User: A phenylalanine sits among acidic residues on one face of glycine cleavage system protein H from Bombilactobacillus. How does this nanobody engage it?

Target: MADKTEEQYFWQEKLDNQHIRLGLNSAGQDEVGEVSFVDFPDDLKEVQAGDPIVSVEGAKSVTELESPIAGHVAKVNVDLLDHPEKINNDNHNDNWVIELY

Starting nanobody: QVQLQESGGGLVQAGGSLRLSCAASGSSGSFKSMGWYRQAPGKQREFVAISYQGQEYYAGSVKGRFTISRDNAKNTVYLQMNSLEPEDTAVYYCNVRQERQRYWGQGTQVTVSA

This is the structural model for those sequences.
Amino acid sequence: MADKTEEQYFWQEKLDNQHIRLGLNSAGQDEVGEVSFVDFPDDLKEVQAGDPIVSVEGAKSVTELESPIAGHVAKVNVDLLDHPEKINNDNHNDNWVIELY
Amino acid sequence: QVQLQESGGGLVQAGGSLRLSCAASGSSGSFKSMGWYRQAPGKQREFVAISYQGQEYYAGSVKGRFTISRDNAKNTVYLQMNSLEPEDTAVYYCNVRQERQRYWGQGTQVTVSA
Repeated sequence: MADKTEEQYFWQEKLDNQHIRLGLNSAGQDEVGEVSFVDFPDDLKEVQAGDPIVSVEGAKSVTELESPIAGHVAKVNVDLLDHPEKINNDNHNDNWVIELY
Repeated sequence: QVQLQESGGGLVQAGGSLRLSCAASGSSGSFKSMGWYRQAPGKQREFVAISYQGQEYYAGSVKGRFTISRDNAKNTVYLQMNSLEPEDTAVYYCNVRQERQRYWGQGTQVTVSA
């Protein structure tokens, strides 16, 4: 279950095929800071709210971010494996993390 | 130390097919990520396809034409390239990730003539 004492770290966007993409909003981007490494949990096929969906590493720490919603995992943004810094830009086509359905 | 050996490149006419192979050696473990990247002259290296956590992902420009597969027993990843176009001409590089390390092959040239 998402933490109700703080704004969620994720924007949510419904795509034309009814899938939902999640990415970090500005609060989430501020929480993680500059990112040098991104990875995704193993065996990410179905998630519940509160399940880890992405790990990010900055200069100081590793942060594991949890899904605000449940869903089946359609895909993850594998471009972040090569270009982890994109998680912090403003373009939702670049900074998305996971696509659920 | 992980070492990667690509093979299967060559010259082919547009519409043809090639199959690339990349064998990884020097590690006892499996790789979470095995994939293919390419670099055309004067351009930056670009993503082509990756086998990651049991799923296959493709660049939009190759989706439907290229198929990535792997043989975990041989630590080998393959790229079946069909319906090749001149724009696919590039040096193709194998890449694997193990833990926090990325390893690159030396590349294999693919040339697609009109």

Reply: That is the target's Phe37, and the binder's Arg97 and Arg100 lie against it. The binder's Lys32, Arg100 and Arg102 pair with nearby acids, while its Tyr52 and Tyr57 cover a hydrophobic patch. Numbering is sequential along each chain, with no antibody scheme. Every structure and binding outcome here is predicted from a modelled interface, not measured. Each step is compared with the reference, the best design so far.

User: What do the binder substitutions p.Arg100Val and p.Arg102Asp do in CDR3?

Reply: The modelled interface deteriorates sharply, leaving no reliable placement. The arginines form salt bridges with the target's Glu57 and Asp82, respectively. Valine cannot pair with an acid and aspartate would probably repel one, though their effects are not separated.

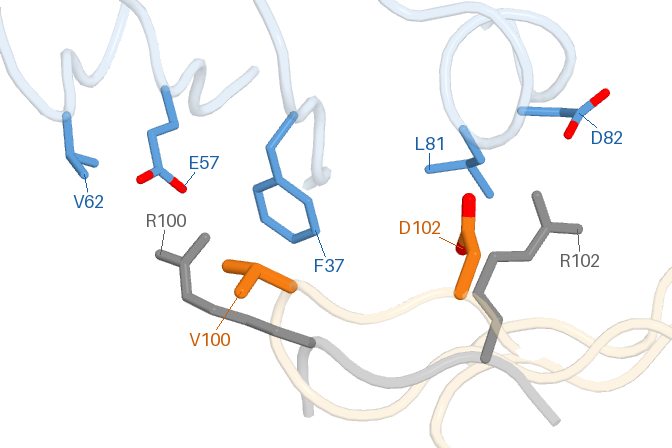
p.Arg100Val and p.Arg102Asp appear near the target's Phe37, Glu57 and Asp82, with old side chains gray, new ones orange and target residues blue. Here and below, any dashes link polar atoms that lie close in one sampled model; the description keeps to bonds found in a majority of the models.

User: And p.Lys32Leu in CDR1?

Reply: This alone brings a large deterioration, and the pose becomes uncertain. Lysine bridges the target's Asp39 and Asp42 and hydrogen-bonds to the Phe40 backbone. Leucine can do neither, which suggests this acidic spot needs a charged donor.

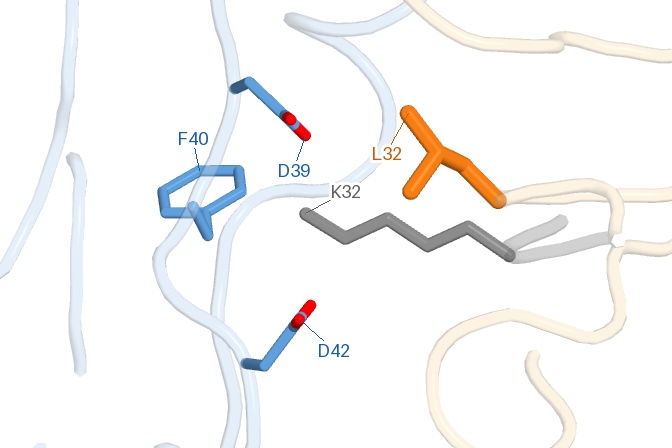
p.Lys32Leu is shown with the target's Asp39, Phe40 and Asp42.

User: What about p.Gln53Asn in CDR2?

Reply: The modelled interface improves greatly, and this becomes the reference. Glutamine hydrogen-bonds to the target's Asp42 and the backbone of Phe40 and Pro41. Asparagine, one carbon shorter, bonds to the backbone of Pro41 and Asp43 and rests against Asp42. The binder's Tyr57 also gains a bond to the target's Val76 backbone, so the shorter side chain may let CDR2 settle better.

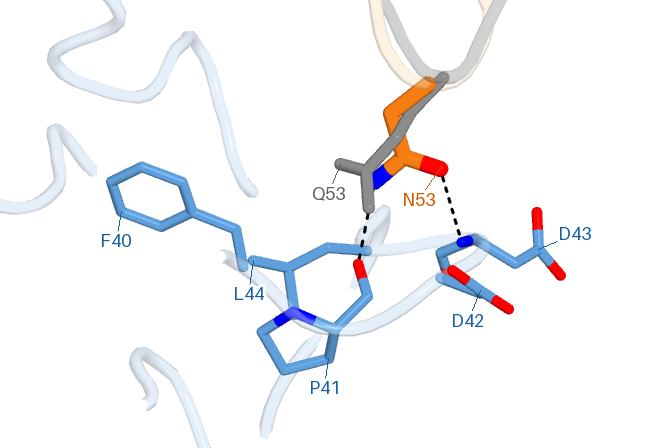
p.Gln53Asn is shown beside the target's loop from Phe40 to Leu44.

User: How do p.Lys32Gln and p.Tyr52Met fare?

Reply: The interface deteriorates badly, with no dependable pose. Glutamine lacks the charge behind lysine's salt bridges. Tyr52 hydrogen-bonds to the target's Asp39 and Phe40 backbone while contacting Phe40, Val76, Val78 and Leu81; methionine keeps hydrophobic character but has no hydroxyl. Either loss could be responsible.

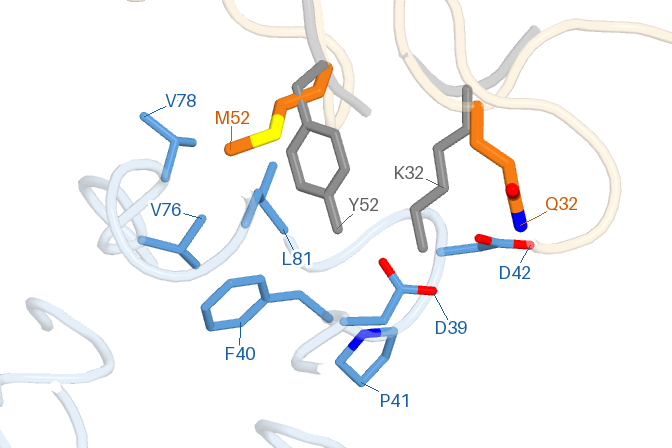
p.Tyr52Met and p.Lys32Gln, laid onto the earlier pose, appear near the target's Asp39, Phe40, Asp42 and Leu81.

User: Suppose p.Asn53Phe comes with p.Arg100Gly?

Reply: A steep deterioration follows, and the binder cannot be placed with confidence. Phenylalanine puts a bulky ring where an amide bonds to the target's loop. Glycine removes the side chain that covers the target's Phe37 and pairs with Glu57.

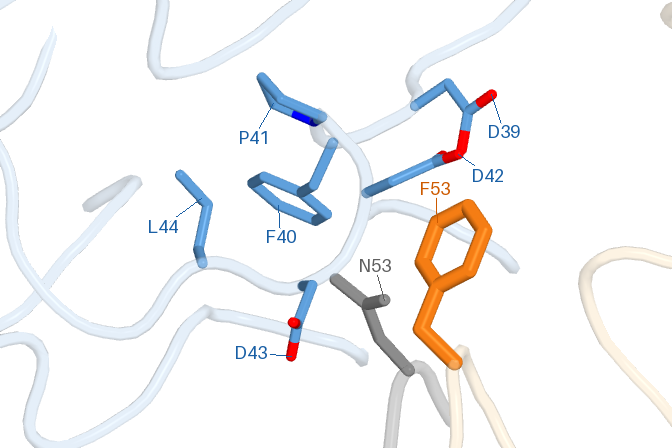
p.Asn53Phe is shown with the target's Pro41, Asp42 and Asp43.

User: What happens with p.Tyr57Leu and p.Arg102Asn?

Reply: The modelled interface deteriorates heavily and has no trustworthy pose. The binder's Tyr57 lies along the target's Lys75 and Val78 and bonds to the Val76 backbone. Leucine is smaller and nonpolar, and neutral asparagine cannot form the salt bridge to the target's Asp82, so both may contribute.

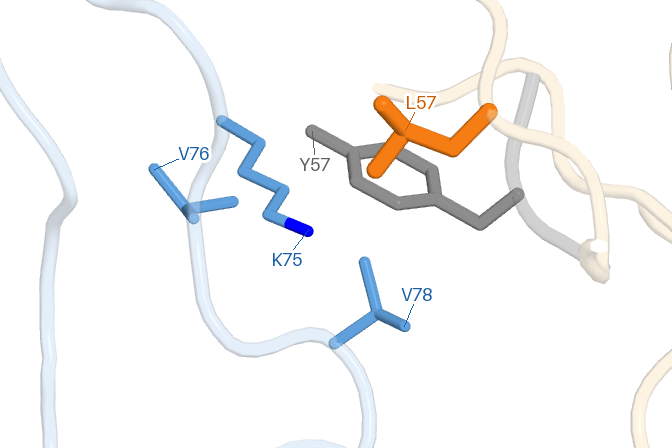
p.Tyr57Leu is shown with the target's Lys75, Val76 and Val78.

User: And p.Tyr57Ile with p.Arg100Tyr?

Reply: Again the deterioration is large and the placement unresolved. Isoleucine lacks tyrosine's broad ring. A tyrosine at 100 could in principle stack on the target's Phe37, but it has no positive charge for Glu57.

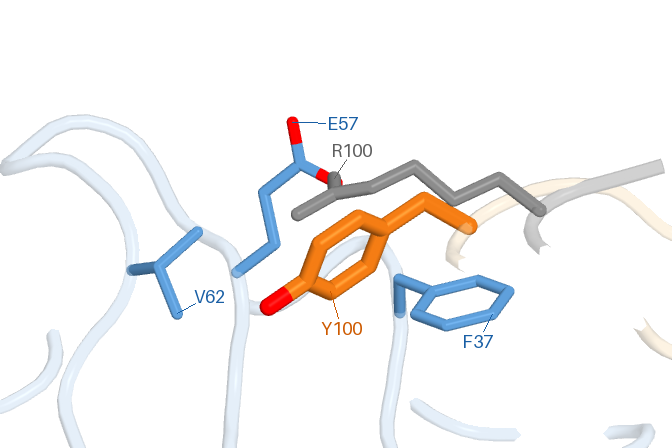
p.Arg100Tyr is shown with the target's Phe37, Glu57 and Val62.

User: How about p.Tyr52Ile and p.Asn53Gln?

Reply: Together they make the interface deteriorate severely, without a credible pose. Isoleucine has no hydroxyl for the target's Asp39. Restoring glutamine undoes the earlier gain, so the damage cannot be assigned to position 52 alone.

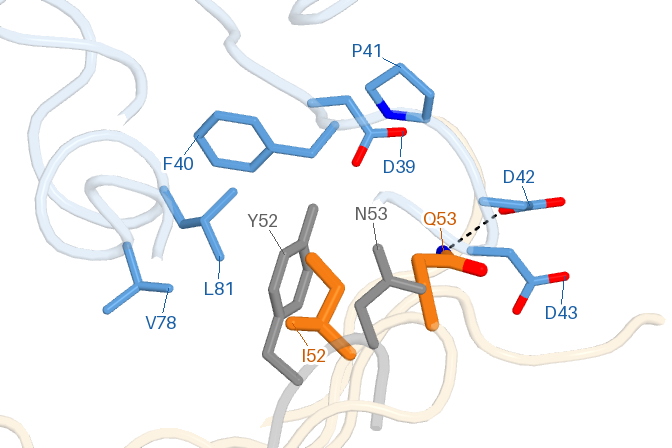
p.Asn53Gln and p.Tyr52Ile are shown with the target's Asp39, Phe40, Asp42 and Leu81.

User: What if p.Asn53Gln is paired with p.Arg102Gln?

Reply: The modelled interface deteriorates markedly. Gln53 keeps only the bond to the target's Pro41 backbone, and Gln102 makes no lasting contact. The binder's Tyr37 and Tyr57 lose their hydrogen bonds to the target's Asp82 and Val76, respectively. Framework Arg45 takes over pairing with Asp82, evidently without making up the losses.

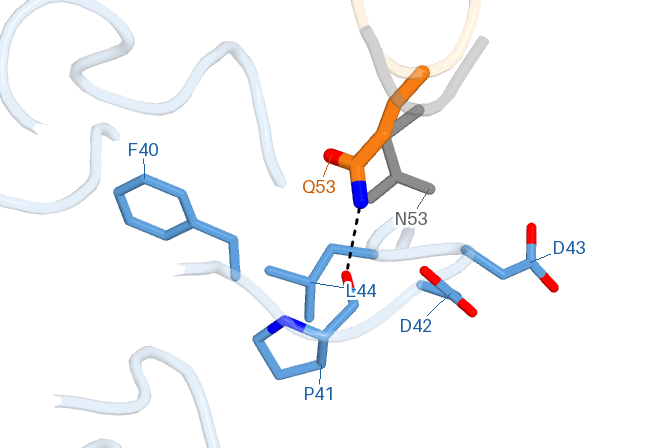
p.Asn53Gln is shown with the target's Pro41, Asp42 and Asp43.

User: What comes of p.Tyr52Arg and p.Asn53Ser?

Reply: The result is a major deterioration, with the pose in doubt. Arginine might seem suited to the target's Asp39, but it would also put charge on the hydrophobic patch that tyrosine covers. Serine may be too short to reproduce asparagine's backbone bonds.

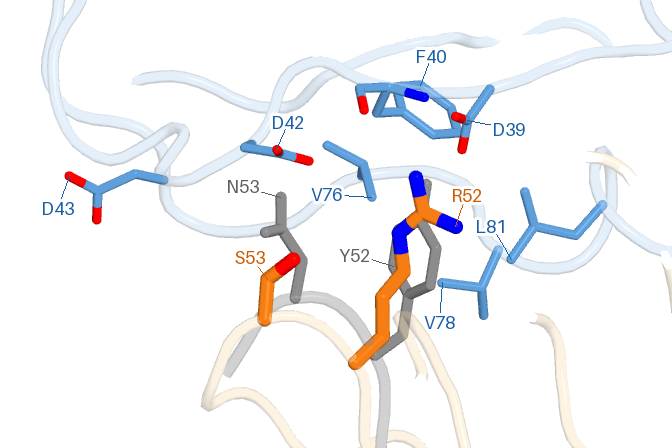
p.Tyr52Arg and p.Asn53Ser, laid onto the earlier pose, appear near the target's Asp39, Phe40, Asp43 and Leu81.

User: And p.Asn53Ala with p.Glu99Gly in CDR3?

Reply: The modelled interface improves, and both substitutions enter the reference. Alanine gives up the amide's contacts but makes a backbone-to-backbone hydrogen bond with the target's Asp43. Position 99 only grazes the target's Phe37 before and after. The binder's Arg100 lies closer against Glu57, while its Tyr52 loses contact with Val76. Removing a negative charge near an acidic surface may help, but neither substitution is isolated.

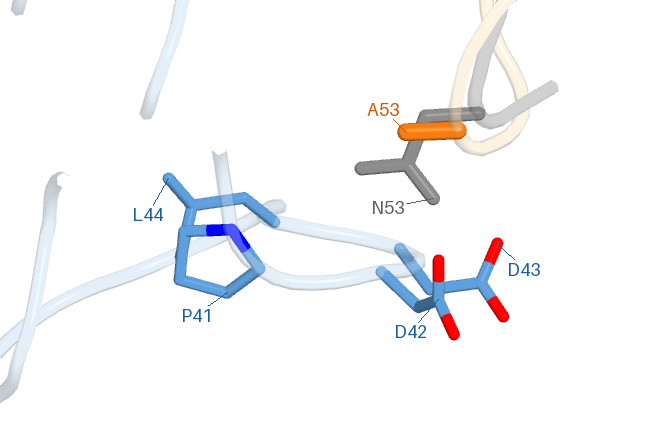
p.Asn53Ala is shown with the target's Pro41, Asp42, Asp43 and Leu44.

User: What do p.Tyr52Trp and p.Arg100Ile do?

Reply: They make the interface deteriorate greatly, and no convincing pose emerges. Tryptophan is aromatic, but it is larger and its donor sits differently from tyrosine's hydroxyl. Isoleucine forfeits the salt bridge to the target's Glu57, so this says little about tryptophan alone.

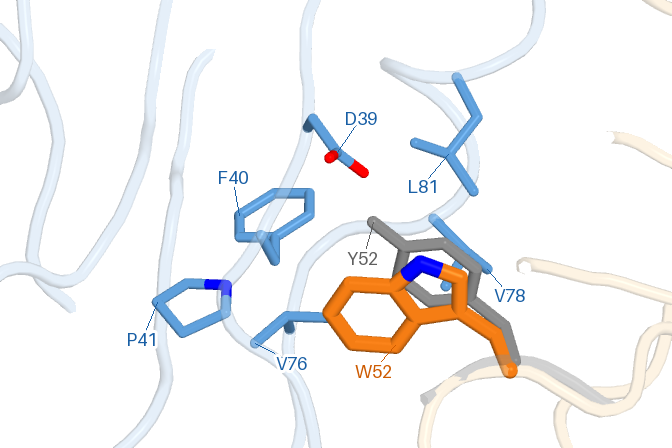
p.Tyr52Trp, laid onto the earlier pose, appears near the target's Asp39, Phe40 and Leu81.

User: How do p.Arg97His and p.Gly99Arg compare?

Reply: The deterioration is substantial. Histidine still touches the target's Leu81 but loses arginine's hydrogen bond to that residue's backbone. Arg99 finds no steady partner, and closer contact between the binder's Arg102 and the target's Asp82 does not compensate. Extra positive charge apparently is not enough in itself.

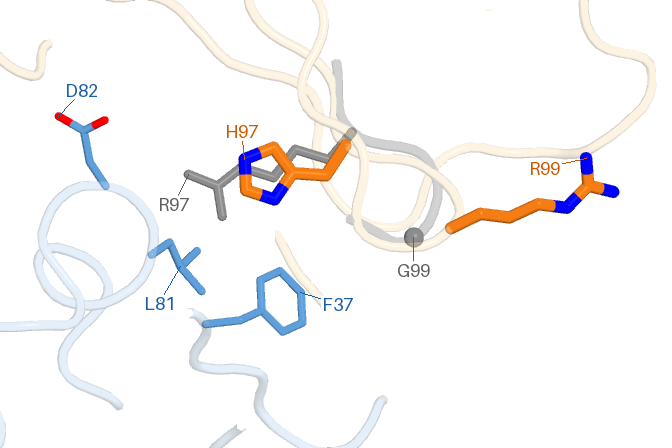
p.Arg97His and p.Gly99Arg are shown with the target's Phe37, Leu81 and Asp82.

User: What about p.Ile50Val and p.Tyr52Leu in CDR2?

Reply: The modelled interface deteriorates by a wide margin. Val50 rests on the target's Val78, which isoleucine only skims. Leu52, however, loses the hydrogen bonds to the target's Asp39 and Phe40 and merely brushes the hydrophobic patch. The binder's Lys32 and Arg100 also sit less snugly against their acids. The lost tyrosine is the likelier cause.

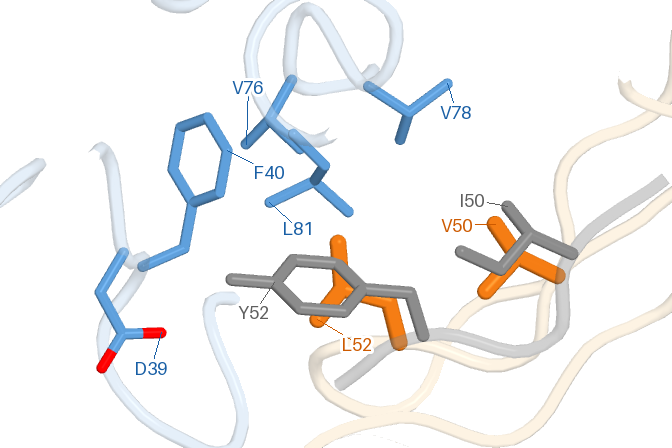
p.Tyr52Leu and p.Ile50Val are shown with the target's Asp39, Phe40, Val78 and Leu81.

User: And p.Tyr52Lys with p.Gly99Val?

Reply: The interface deteriorates strongly, and the binder has no settled position. Lysine offers a charge for the target's Asp39 but no ring for Phe40 and Leu81. Valine may also restrict the CDR3 backbone where glycine leaves it free.

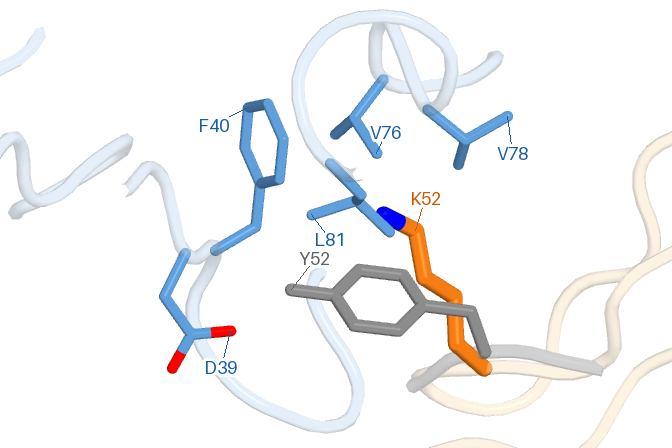
p.Tyr52Lys, laid onto the earlier pose, appears near the target's Asp39, Phe40 and Leu81.

User: What follows from p.Ala53Asn and p.Gln55Met in CDR2?

Reply: An improvement in the modelled interface makes this the new reference. Asn53 regains its bonds to the target's Pro41 and Asp43 backbone and its contact with Asp42. The binder's Tyr52 adds contact with the target's Val76 and Val78, though its Lys32 lies less closely against Asp42. Methionine, like glutamine, only lightly touches the target's Leu44, Val73 and Ala74, so contacts reveal little about its share of the gain.

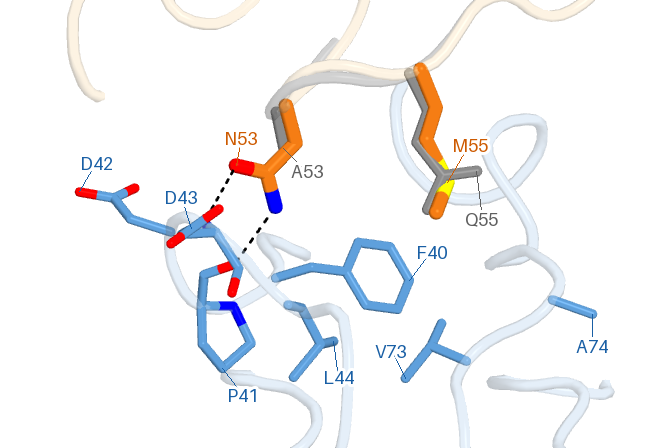
p.Ala53Asn and p.Gln55Met are shown with the target's Pro41, Asp43, Leu44, Val73 and Ala74.

User: How do p.Asn53Asp and p.Tyr57Ser fare?

Reply: The modelled interface deteriorates sharply. Aspartate keeps the bond to the target's Asp43 backbone but loses the one to Pro41, and brings a negative charge close to Asp42. Serine gives up tyrosine's contacts with the target's Lys75 and Val76 and hardly reaches Val78. Repulsion and lost surface probably both matter, even though the binder's Lys32 regains close contact with Asp42.

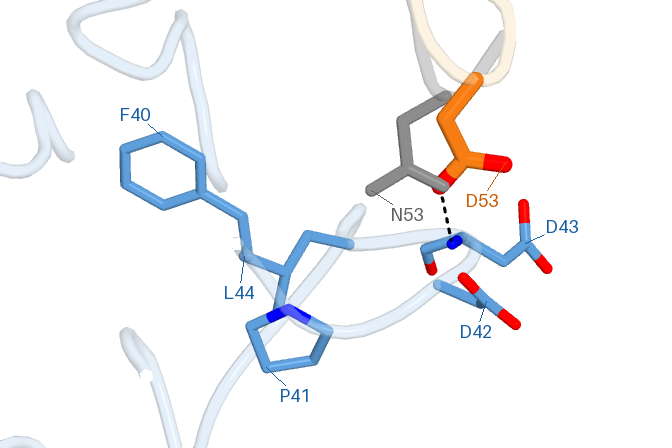
p.Asn53Asp is shown with the target's Pro41, Asp42 and Asp43.

User: Which design is best overall?

Reply: The one carrying p.Gln53Asn, p.Gln55Met and p.Glu99Gly. Its modelled interface is confidently placed and greatly improved over the start.

Final nanobody: QVQLQESGGGLVQAGGSLRLSCAASGSSGSFKSMGWYRQAPGKQREFVAISYNGMEYYAGSVKGRFTISRDNAKNTVYLQMNSLEPEDTAVYYCNVRQGRQRYWGQGTQVTVSA

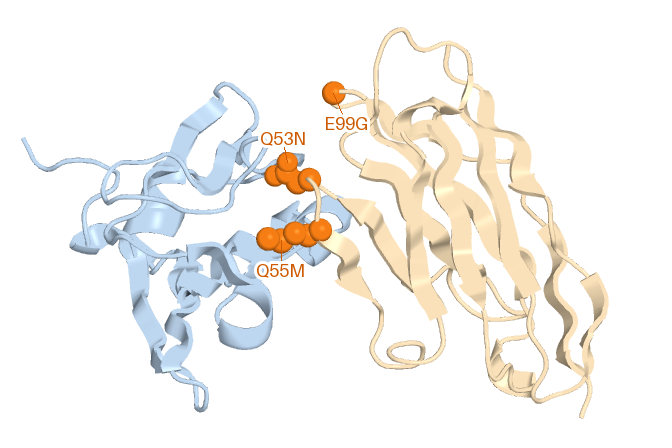
The final complex shows the target in pale blue, the binder in pale orange and side chains that differ from the start as orange spheres.

User: So what does this target want from a binder?

Reply: The predictions favor positive charges placed against specific target acids: Lys32 for Asp39 and Asp42, Arg100 for Glu57, and Arg102, helped by framework Tyr37, for Asp82. The binder's Arg97 adds a long side chain that lies against the target's Phe37 and Leu81 and bonds to its backbone.

They also favor tyrosines at binder positions 52 and 57, combining hydrogen bonds with cover for the hydrophobic patch around the target's Val76 and Val78. Position 53 suits a compact, neutral residue facing the target's loop, with asparagine preferred to glutamine and alanine tolerated. Met55 and Gly99 are peripheral, and their separate contributions are unknown.

The predictions argue against removing those positive charges, replacing either tyrosine, or placing an acid beside the target's aspartates. Only positions 32 and 53 are changed alone, so the advice for the others rests on paired substitutions and modelled contacts.